# Designing a nanobody against a THAP4-like beta-barrel

The target is the THAP4-like heme-binding beta-barrel domain-containing protein from Neptunitalea.

Target sequence: MSVTDVLLNDPEISFLTGTWEWRETKFVDSAAPLLVHYKRLANSKHTYHIHIAANGVILYLKDNEIFNEQEIIEIRKIQNIEANSLLLHVLEDNEPRIIEMQRLYLDDVMNVPYEFPYTKKDNGTYNWFYKVK

Starting nanobody, numbered sequentially rather than by an antibody scheme: QVQLQESGGGLVQPGGSLRLSCAASGSISEILLMGWYRQTPGNQRELVATIIDDTFKIYADSLKGRFTISRENAENTVYLQMNSLKPEDTAIYYCKYLVRGGSNKLGRYWGQGTQVTVSS

Predicted complex (target, then binder):
């Protein structure tokens, strides 16, 4: 099936389409795992959104301006007990990347670990987005 | 190869209206998004509006609902309707297309720019 077909019709993938608002980032420091830090929209000077279109375009938005653009070329499902993860194989400026997006609980919460808006790769970073459209 | 042809710029009085058009031609498999940007001397290009389809459009916050982006799929054309124009809207306006080409390549294309001048 094409990327468009699964984004429209596969219930395990179609939840991605729409606009997602960043509300919270959780940081877990591997060197001090009892220390957990949060950044929240309520205390942020900036807004961050991800828009995923059925045609496979991903837009990353900062303060309602396009920050980055990607095209999805393949979506792979990974299932586990705690979360359904999707690996999105994307092109960014014609360079391949793999982006993980995790559906949490219901369709209204998505985690984008280590990617956007915060990218601390040597610490646990969990970026939580809520669907607004 | 894709070619963009912009039109509709010019001189207009404050409070006036203009409609910009940008038509794409060439070897196009799929148009993924279309948009308008503008640039004043000494500054970076800034987003004016982007459209993916009729259900998703983005506008710069500063426009306060004065501009409307739309697309005509049969003609591979994007439009920008600009109403209630102000002197600060004076800029070169560029259209931008993102298209899927052969070999899974994204093609990002910019027009040559069309001048919009708002002055009495």
């Amino acid at each position: 099936m094409s990327v468009t077909d699964v984004l429209l019709n596969d219930p395990e993938i179609s939840f991605l389409t729409g606009t997602w608002e960043w509300r919270e980032t959780k940081f877990v420091d591997s060197a001090a795992p009892l220390l957990v830090h949060y950044k929240r929209l309520a205390n942020s000077k900036h807004t961050y959104h991800i828009h995923i279109a059925a045609n496979g375009v991903i837009l990353y938005l900062k303060d309602n301006e396009i920050f980055n653009e990607q095209e999805i070329i393949e979506i792979r499902k990974i299932q586990n007990i705690e979360a359904n993860s999707l690996l999105l194989h994307v092109l960014e400026d014609n360079e391949p990347r793999i982006i993980e997006m995790q559906r949490l609980y219901l369709d209204d919460v998505m985690n984008v670990p280590y990617e956007f808006p915060y990218t601390k790769k040597d610490n646990g970073t969990y970026n939580w987005f809520y669907k607004v459209k | 190869q894709v070619q963009l042809q912009e039109s509709g710029g010019g001189l207009v009085q404050p409070g006036g209206s203009l409609r910009l058009s940008c038509a794409a031609s060439g070897s196009i498999s799929e148009i993924l998004l279309m948009g308008w940007y503008r640039q004043t001397p000494g500054n970076q290009r800034e987003l004016v509006a982007t459209i993916i389809d009729d259900t998703f459009k983005i506008y710069a916050d500063s426009l306060k609902g004065r501009f409307t982006i739309s697309r005509e799929n049969a003609e591979n054309t994007v439009y920008l309707q600009m109403n209630s124009l102000k002197p600060e809207d004076t800029a070169i306006y560029y259209c931008k297309y993102l298209v899927r080409g052969g070999s899974n390549k994204l093609g990002r294309y910019w027009g040559q720019g069309t001048q919009v001048t708002v002055s009495s």

Every structure and every shift in binding described here comes from computation, not experiment.

## The loops against the target's strands

What happens when the starting nanobody, our template, takes Leu32Asn, Phe56His and Leu106Gln?

Prediction: This candidate is expected to be a much weaker binder. In the template, Leu32 of CDR1 rests against target Val57 and Glu71, Phe56 of CDR2 against target His51 and Leu59, and Leu106 of CDR3 against target Glu71. Making them all polar may undo that packing, but the candidate cannot be placed reliably, so its contacts are unknown.

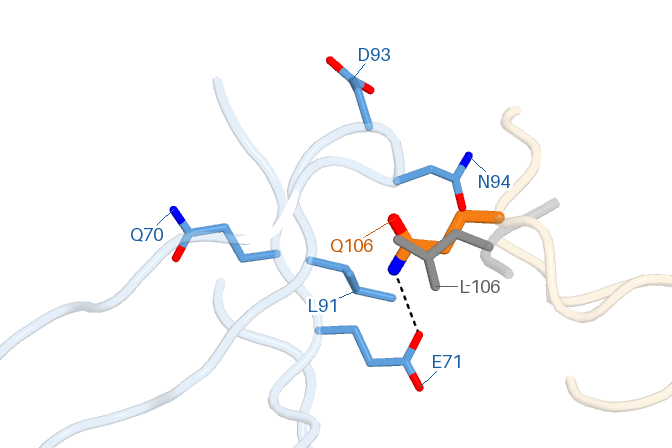
Leu106Gln near target Glu71, Asp93 and Asn94, with the old side chain gray, the new one orange and target residues blue. Each close-up shows one of several predicted models, with close polar atoms joined by dashes; the description keeps to bonds found in a majority of the models.

How do Leu32Gly and Ile58Thr fare together?

Prediction: The pair is predicted to be severely damaging. Glycine removes the side chain that covered target Val57, and threonine puts a hydroxyl where the binder's Ile58 met target Leu61. Lost hydrophobic contact is a plausible cause, though no dependable structure supports it.

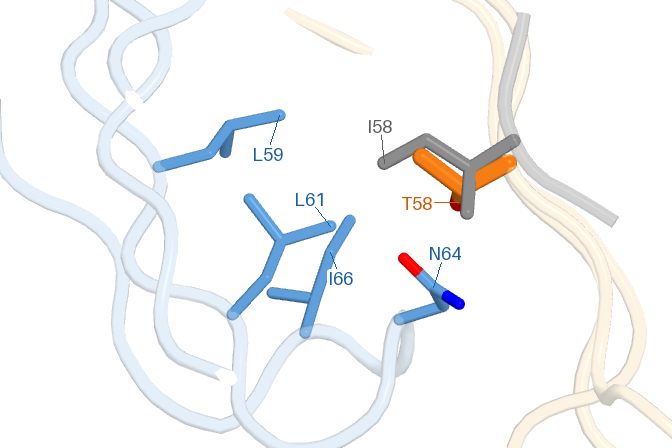
Ile58Thr beside target Leu59, Leu61 and Ile66.

What about Phe56Leu with Leu106Ile?

Prediction: A weaker binder is expected, with an uncertain position on the target. Both sites stay hydrophobic, so shape may matter. Leucine lacks the flat ring that lay against target His51, and isoleucine branches closer to the backbone, which in the template hydrogen-bonds to target Asn94.

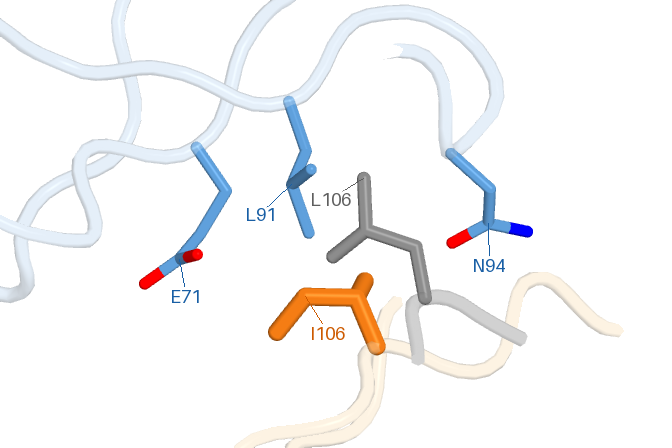
Leu106Ile with target Glu71, Leu91 and Asn94.

## The hydrophobic patch and its acidic neighbours

What follows from Leu33Phe, Thr50Ile and Arg108Asn?

Prediction: These substitutions are predicted to be damaging. The binder's Arg108 forms salt bridges with target Glu69 and Asp93, which neutral asparagine cannot reproduce. Bulk also grows at Leu33, which grazes target Leu59 and Glu69, and at Thr50, which sits against target Ile66. The new contacts are unresolved, leaving both lost charge and crowding possible.

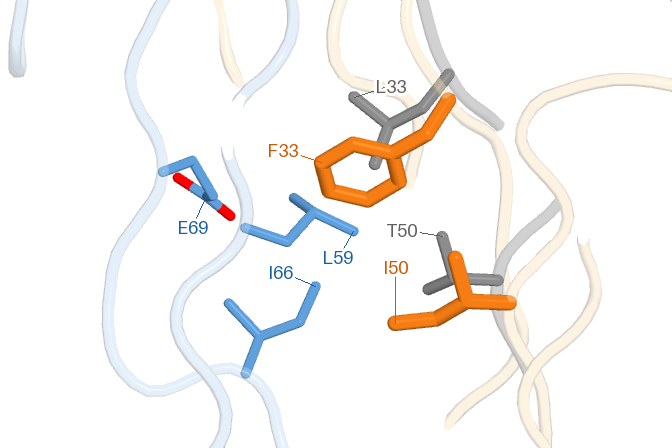
Leu33Phe and Thr50Ile near target Leu59, Ile66 and Glu69.

How does the template respond to Phe56Tyr, Arg100Lys and Arg108His?

Prediction: It is expected to become a weaker binder. No reliable complex emerges, but tyrosine keeps a ring, and lysine keeps the charge that Arg100 offered target Glu71. Histidine, short and mostly neutral, is the largest chemical departure and seems a poor partner for target Glu69 and Asp93.

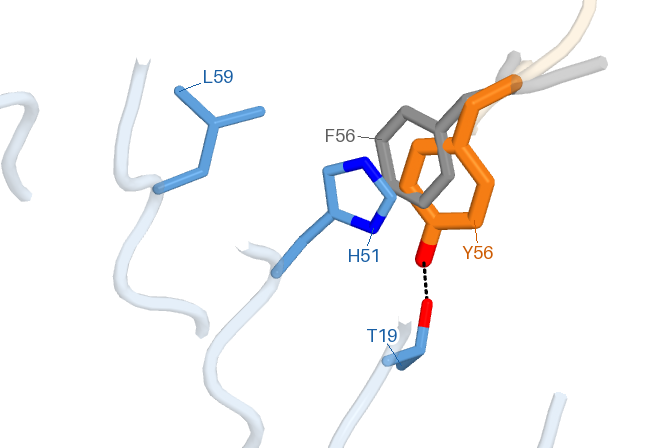
Phe56Tyr beside target Thr19, His51 and Leu59.

What do Ile52Leu, Arg100Lys and Gly101Leu do?

Prediction: Together they are predicted to be damaging. The binder's Ile52 fits against target Ala53 and Leu59, and moving its branch could disturb that fit. Binder Gly101 has no lasting target contact, but leucine there could restrict the loop's shape. With the candidate's placement unclear, both ideas remain conjecture.

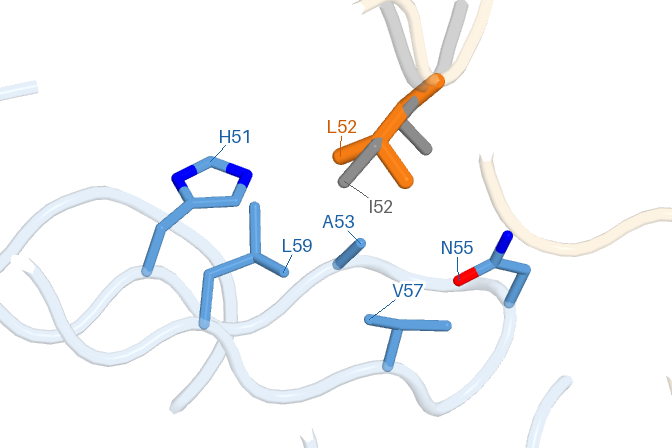
Ile52Leu among target Ala53, Val57 and Leu59.

Where do Phe56Asn, Ile58Leu and Tyr59Ser lead?

Prediction: The result is expected to be a far weaker binder. CDR2 loses the ring facing target His51 and Leu59, along with Tyr59, which only brushes target Asn64. Position 58 stays hydrophobic, so the lost aromatic surface is the likelier cause, although the new interface cannot be modelled with confidence.

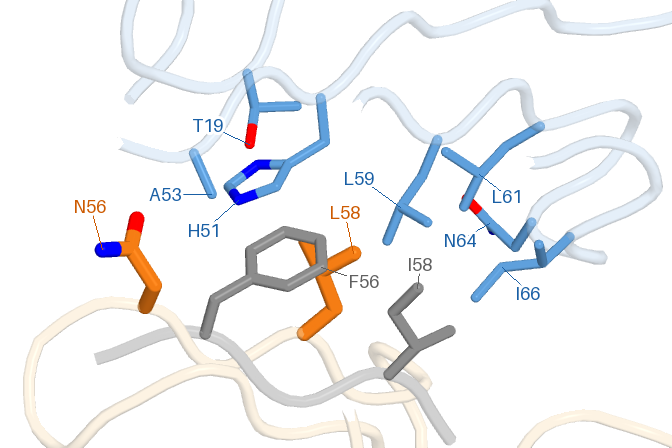
Ile58Leu and Phe56Asn with target His51, Leu59, Leu61 and Ile66.

What is the effect of Leu32Tyr, Ile52Tyr and Lys105Leu?

Prediction: This set is predicted to be highly damaging. Tyrosines may be too large for the spaces beside target Val57 and Ala53. Binder Lys105, which leans on target Asn94, also loses its charge. There is no trustworthy geometry to separate these effects.

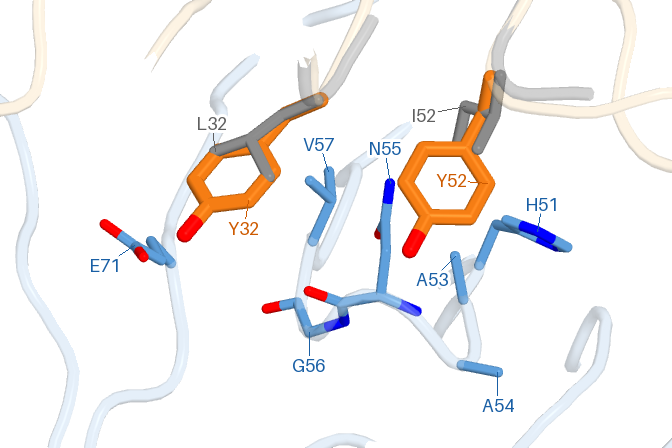
Ile52Tyr and Leu32Tyr, laid onto the template's pose, near target Ala53, Val57 and Glu71.

## CDR1, CDR3 and the glutamates

How does a candidate with Arg100Leu and Arg108Asp compare?

Prediction: It is expected to be a much weaker binder. Leucine cannot form a salt bridge with target Glu71, and aspartate brings negative charge to the position facing target Glu69 and Asp93. Repulsion is a reasonable inference from the chemistry, though the bound arrangement is uncertain.

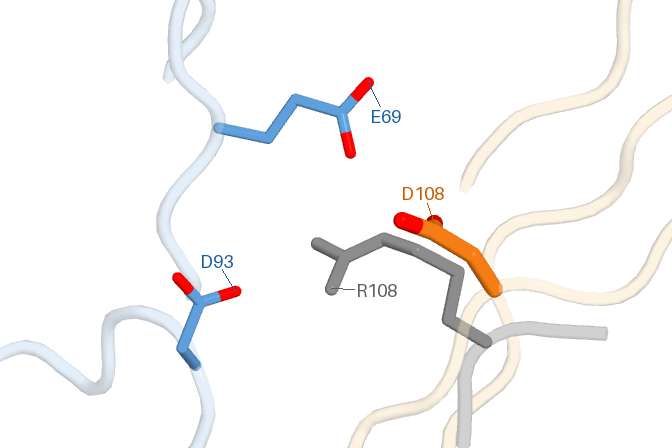
Arg108Asp with target Glu69 and Asp93.

What if the substitutions are Leu32Thr and Phe56Ala?

Prediction: They are predicted to be very damaging. Both side chains shrink, probably leaving target Val57, His51 and Leu59 less covered. The candidate settles into no clear position, and neither substitution can be blamed alone.

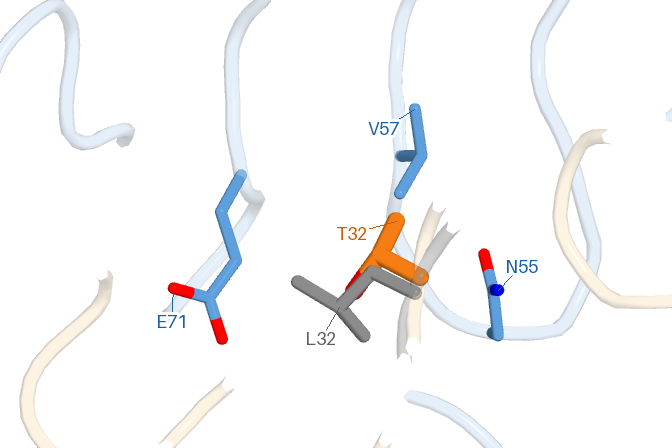
Leu32Thr, overlaid on the template's pose, with target Asn55, Val57 and Glu71.

And Leu98Ile with Arg100Gly?

Prediction: A far weaker binder is expected. Binder Leu98 makes only glancing contact with target Glu69, whereas Arg100 pairs with target Glu71. Glycine removes that whole side chain and may loosen CDR3, while isoleucine could alter the loop's base. The resulting contacts cannot be assigned.

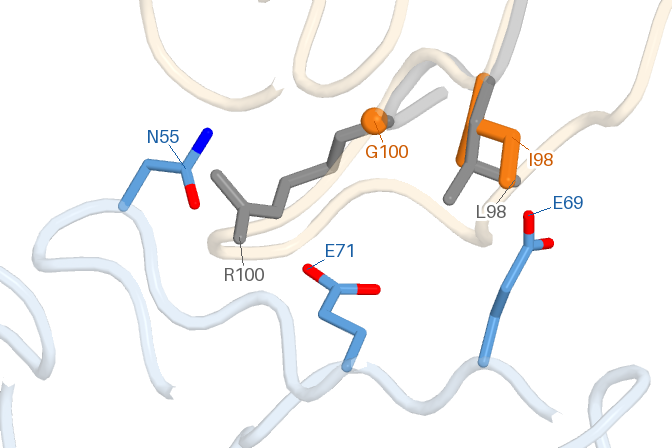
Arg100Gly and Leu98Ile, superimposed on the template's pose, near target Asn55, Glu69 and Glu71.

## CDR2 and the neighbouring loops

What comes of Phe56Tyr and Arg100Lys on their own?

Prediction: The pair is predicted to be tolerated, with binding about unchanged, and the template stays as it is. Tyr56 still lies against target His51, though no longer against Leu59, and Lys100 keeps the salt bridge to target Glu71. The earlier candidate that also carried Arg108His fared worse, which singles out that substitution as harmful in this background.

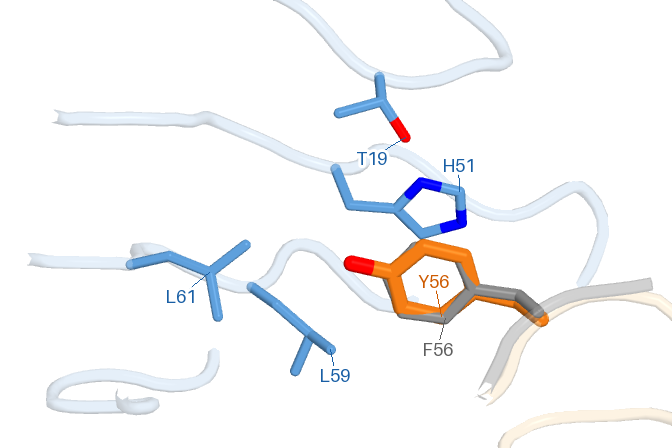
Phe56Tyr near target Thr19, His51, Leu59 and Leu61.

How does Ile58Leu combine with Arg100Lys?

Prediction: This candidate is expected to be a stronger binder. Leu58 retains contact with target Leu61 and also reaches Ile66, suggesting that leucine's more distant branch point suits this hydrophobic patch. Lys100 keeps the salt bridge and now also nestles against target Glu71. Since Arg100Lys brought no gain alongside Phe56Tyr, Leu58 is the likelier contributor, but neither is tested alone. Both are carried forward in the new template.

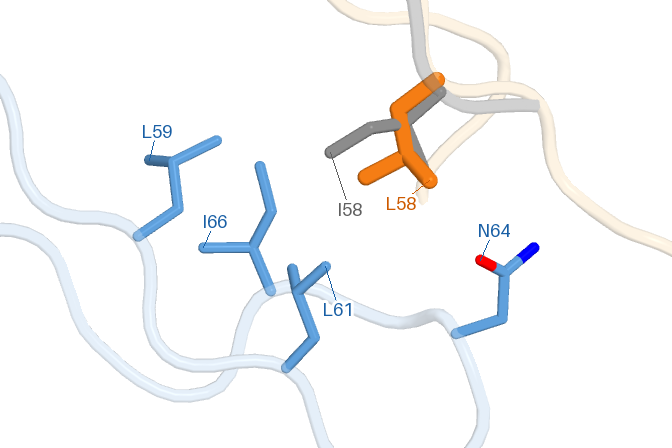
Ile58Leu among target Leu59, Leu61, Asn64 and Ile66.

On this template, what do Leu33Phe, Ile52Leu and Arg108His do?

Prediction: They are predicted to be severely damaging. In the template, Leu33 now rests on target Leu59, and Ile52 spans target Ala53, Val57 and Leu59. Reshaping both may spoil a close fit, while histidine gives up the charge facing target Glu69 and Asp93. The modelled complex is too uncertain to confirm this.

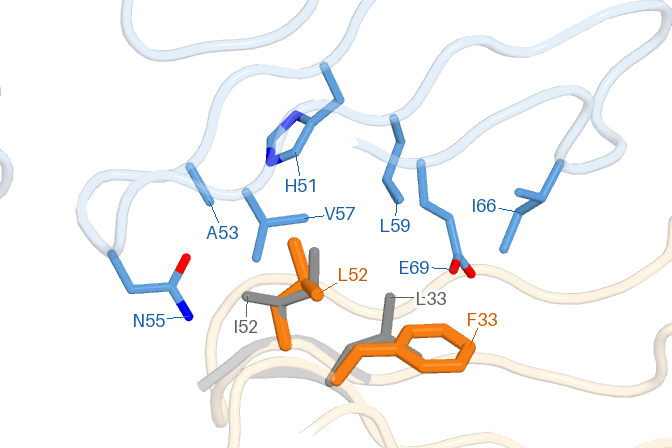
Ile52Leu and Leu33Phe, laid onto the template's pose, with target Ala53, Val57, Leu59 and Glu69.

What about Ile52Leu, Phe56Tyr and Arg108His?

Prediction: This combination is expected to be a much weaker binder. Leu52 still touches target Val57 and Leu59 but loses Ala53. His108 offers a hydrogen bond to target Asp93 in place of arginine's salt bridges. Tyr56 stays against target His51, so the changes at binder positions 52 and 108 probably account for the decline.

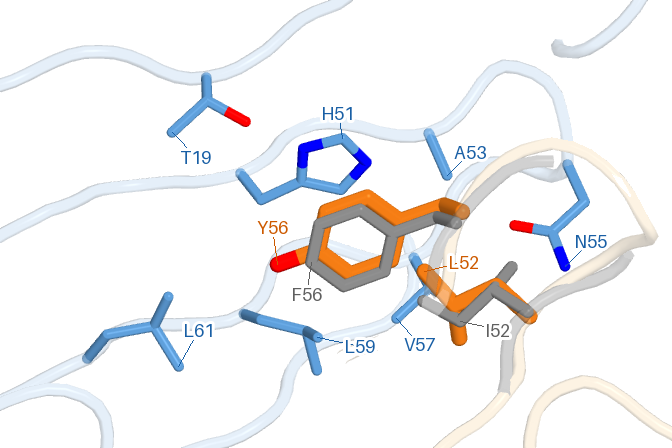
Ile52Leu and Phe56Tyr beside target His51, Ala53, Val57 and Leu59.

How do Phe56Tyr, Leu98Lys and Leu106Thr fare?

Prediction: The set is predicted to be advantageous, and all three substitutions enter the template. Tyr56 remains against target His51, while Lys98, like the leucine before it, only skims target Glu69. Thr106 settles against target Asp93, giving up leucine's contact with target Glu71 and its backbone hydrogen bond to target Asn94. The backbone of binder Lys105 now bonds to Asn94 instead, and binder Lys100 loses its salt bridge to Glu71.

These exchanges do not clearly explain the gain. Extra positive charge near an acidic surface may help, as may a rearranged CDR3, but no single substitution can take the credit.

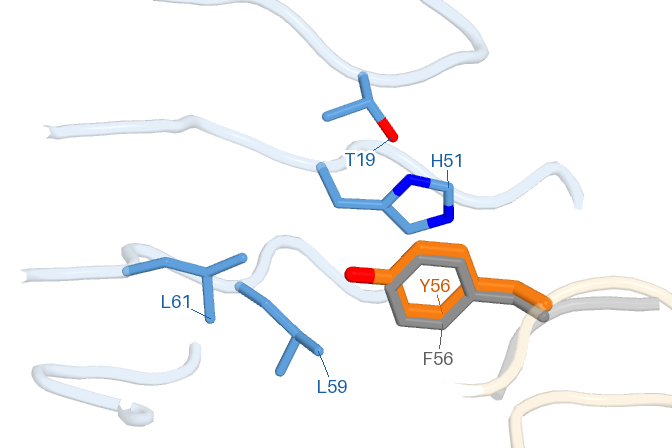
Phe56Tyr with target Thr19, His51, Leu59 and Leu61.

## The whole interface

The best design overall carries Phe56Tyr, Ile58Leu, Leu98Lys, Arg100Lys and Leu106Thr. It is expected to be a much stronger binder than the starting nanobody, and its interface is modelled with moderate confidence.

Final sequence: QVQLQESGGGLVQPGGSLRLSCAASGSISEILLMGWYRQTPGNQRELVATIIDDTYKLYADSLKGRFTISRENAENTVYLQMNSLKPEDTAIYYCKYKVKGGSNKTGRYWGQGTQVTVSS

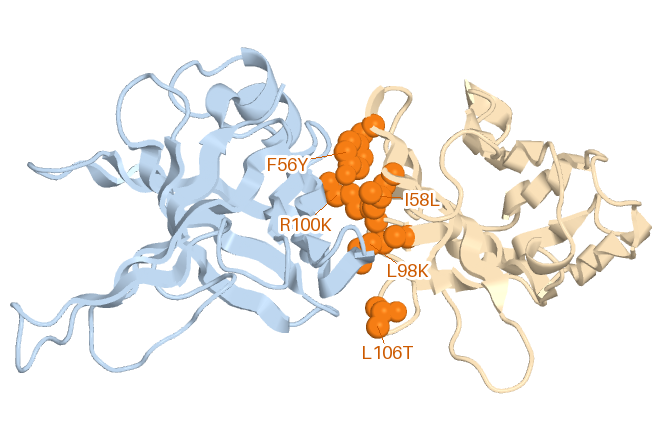
The final complex, with the target pale blue, the binder pale orange and side chains that differ from the start shown as orange spheres.

Against the target's strands, the predictions favor closely fitting hydrophobic side chains: binder Leu32 on target Val57, Leu33 on target Leu59, Ile52 across target Ala53, Val57 and Leu59, and Leu58 on target Leu61 and Ile66. Binder position 56 suits an aromatic ring, phenylalanine or tyrosine, against target His51. Binder Thr50 adds contact with target Ile66, while binder Asp61 and the backbone of Tyr59 hydrogen-bond to target Asn64.

Opposite the acidic residues, the predictions favor positive charge. The best evidence is for binder Arg108, which bridges to target Glu69 and Asp93. Binder Lys96 also pairs with Glu69 but is never varied. Position 100 accepts arginine or lysine, although its salt bridge appears dispensable, and Lys98 and Thr106 are supported only as part of a combination.

The predictions argue against removing or reversing the charge at binder position 108, losing the ring at 56, or changing the size and shape of the residues at 32, 33 and 52. Most of these cautions rest on substitutions made together, so they are less certain for any one position than for the pattern as a whole.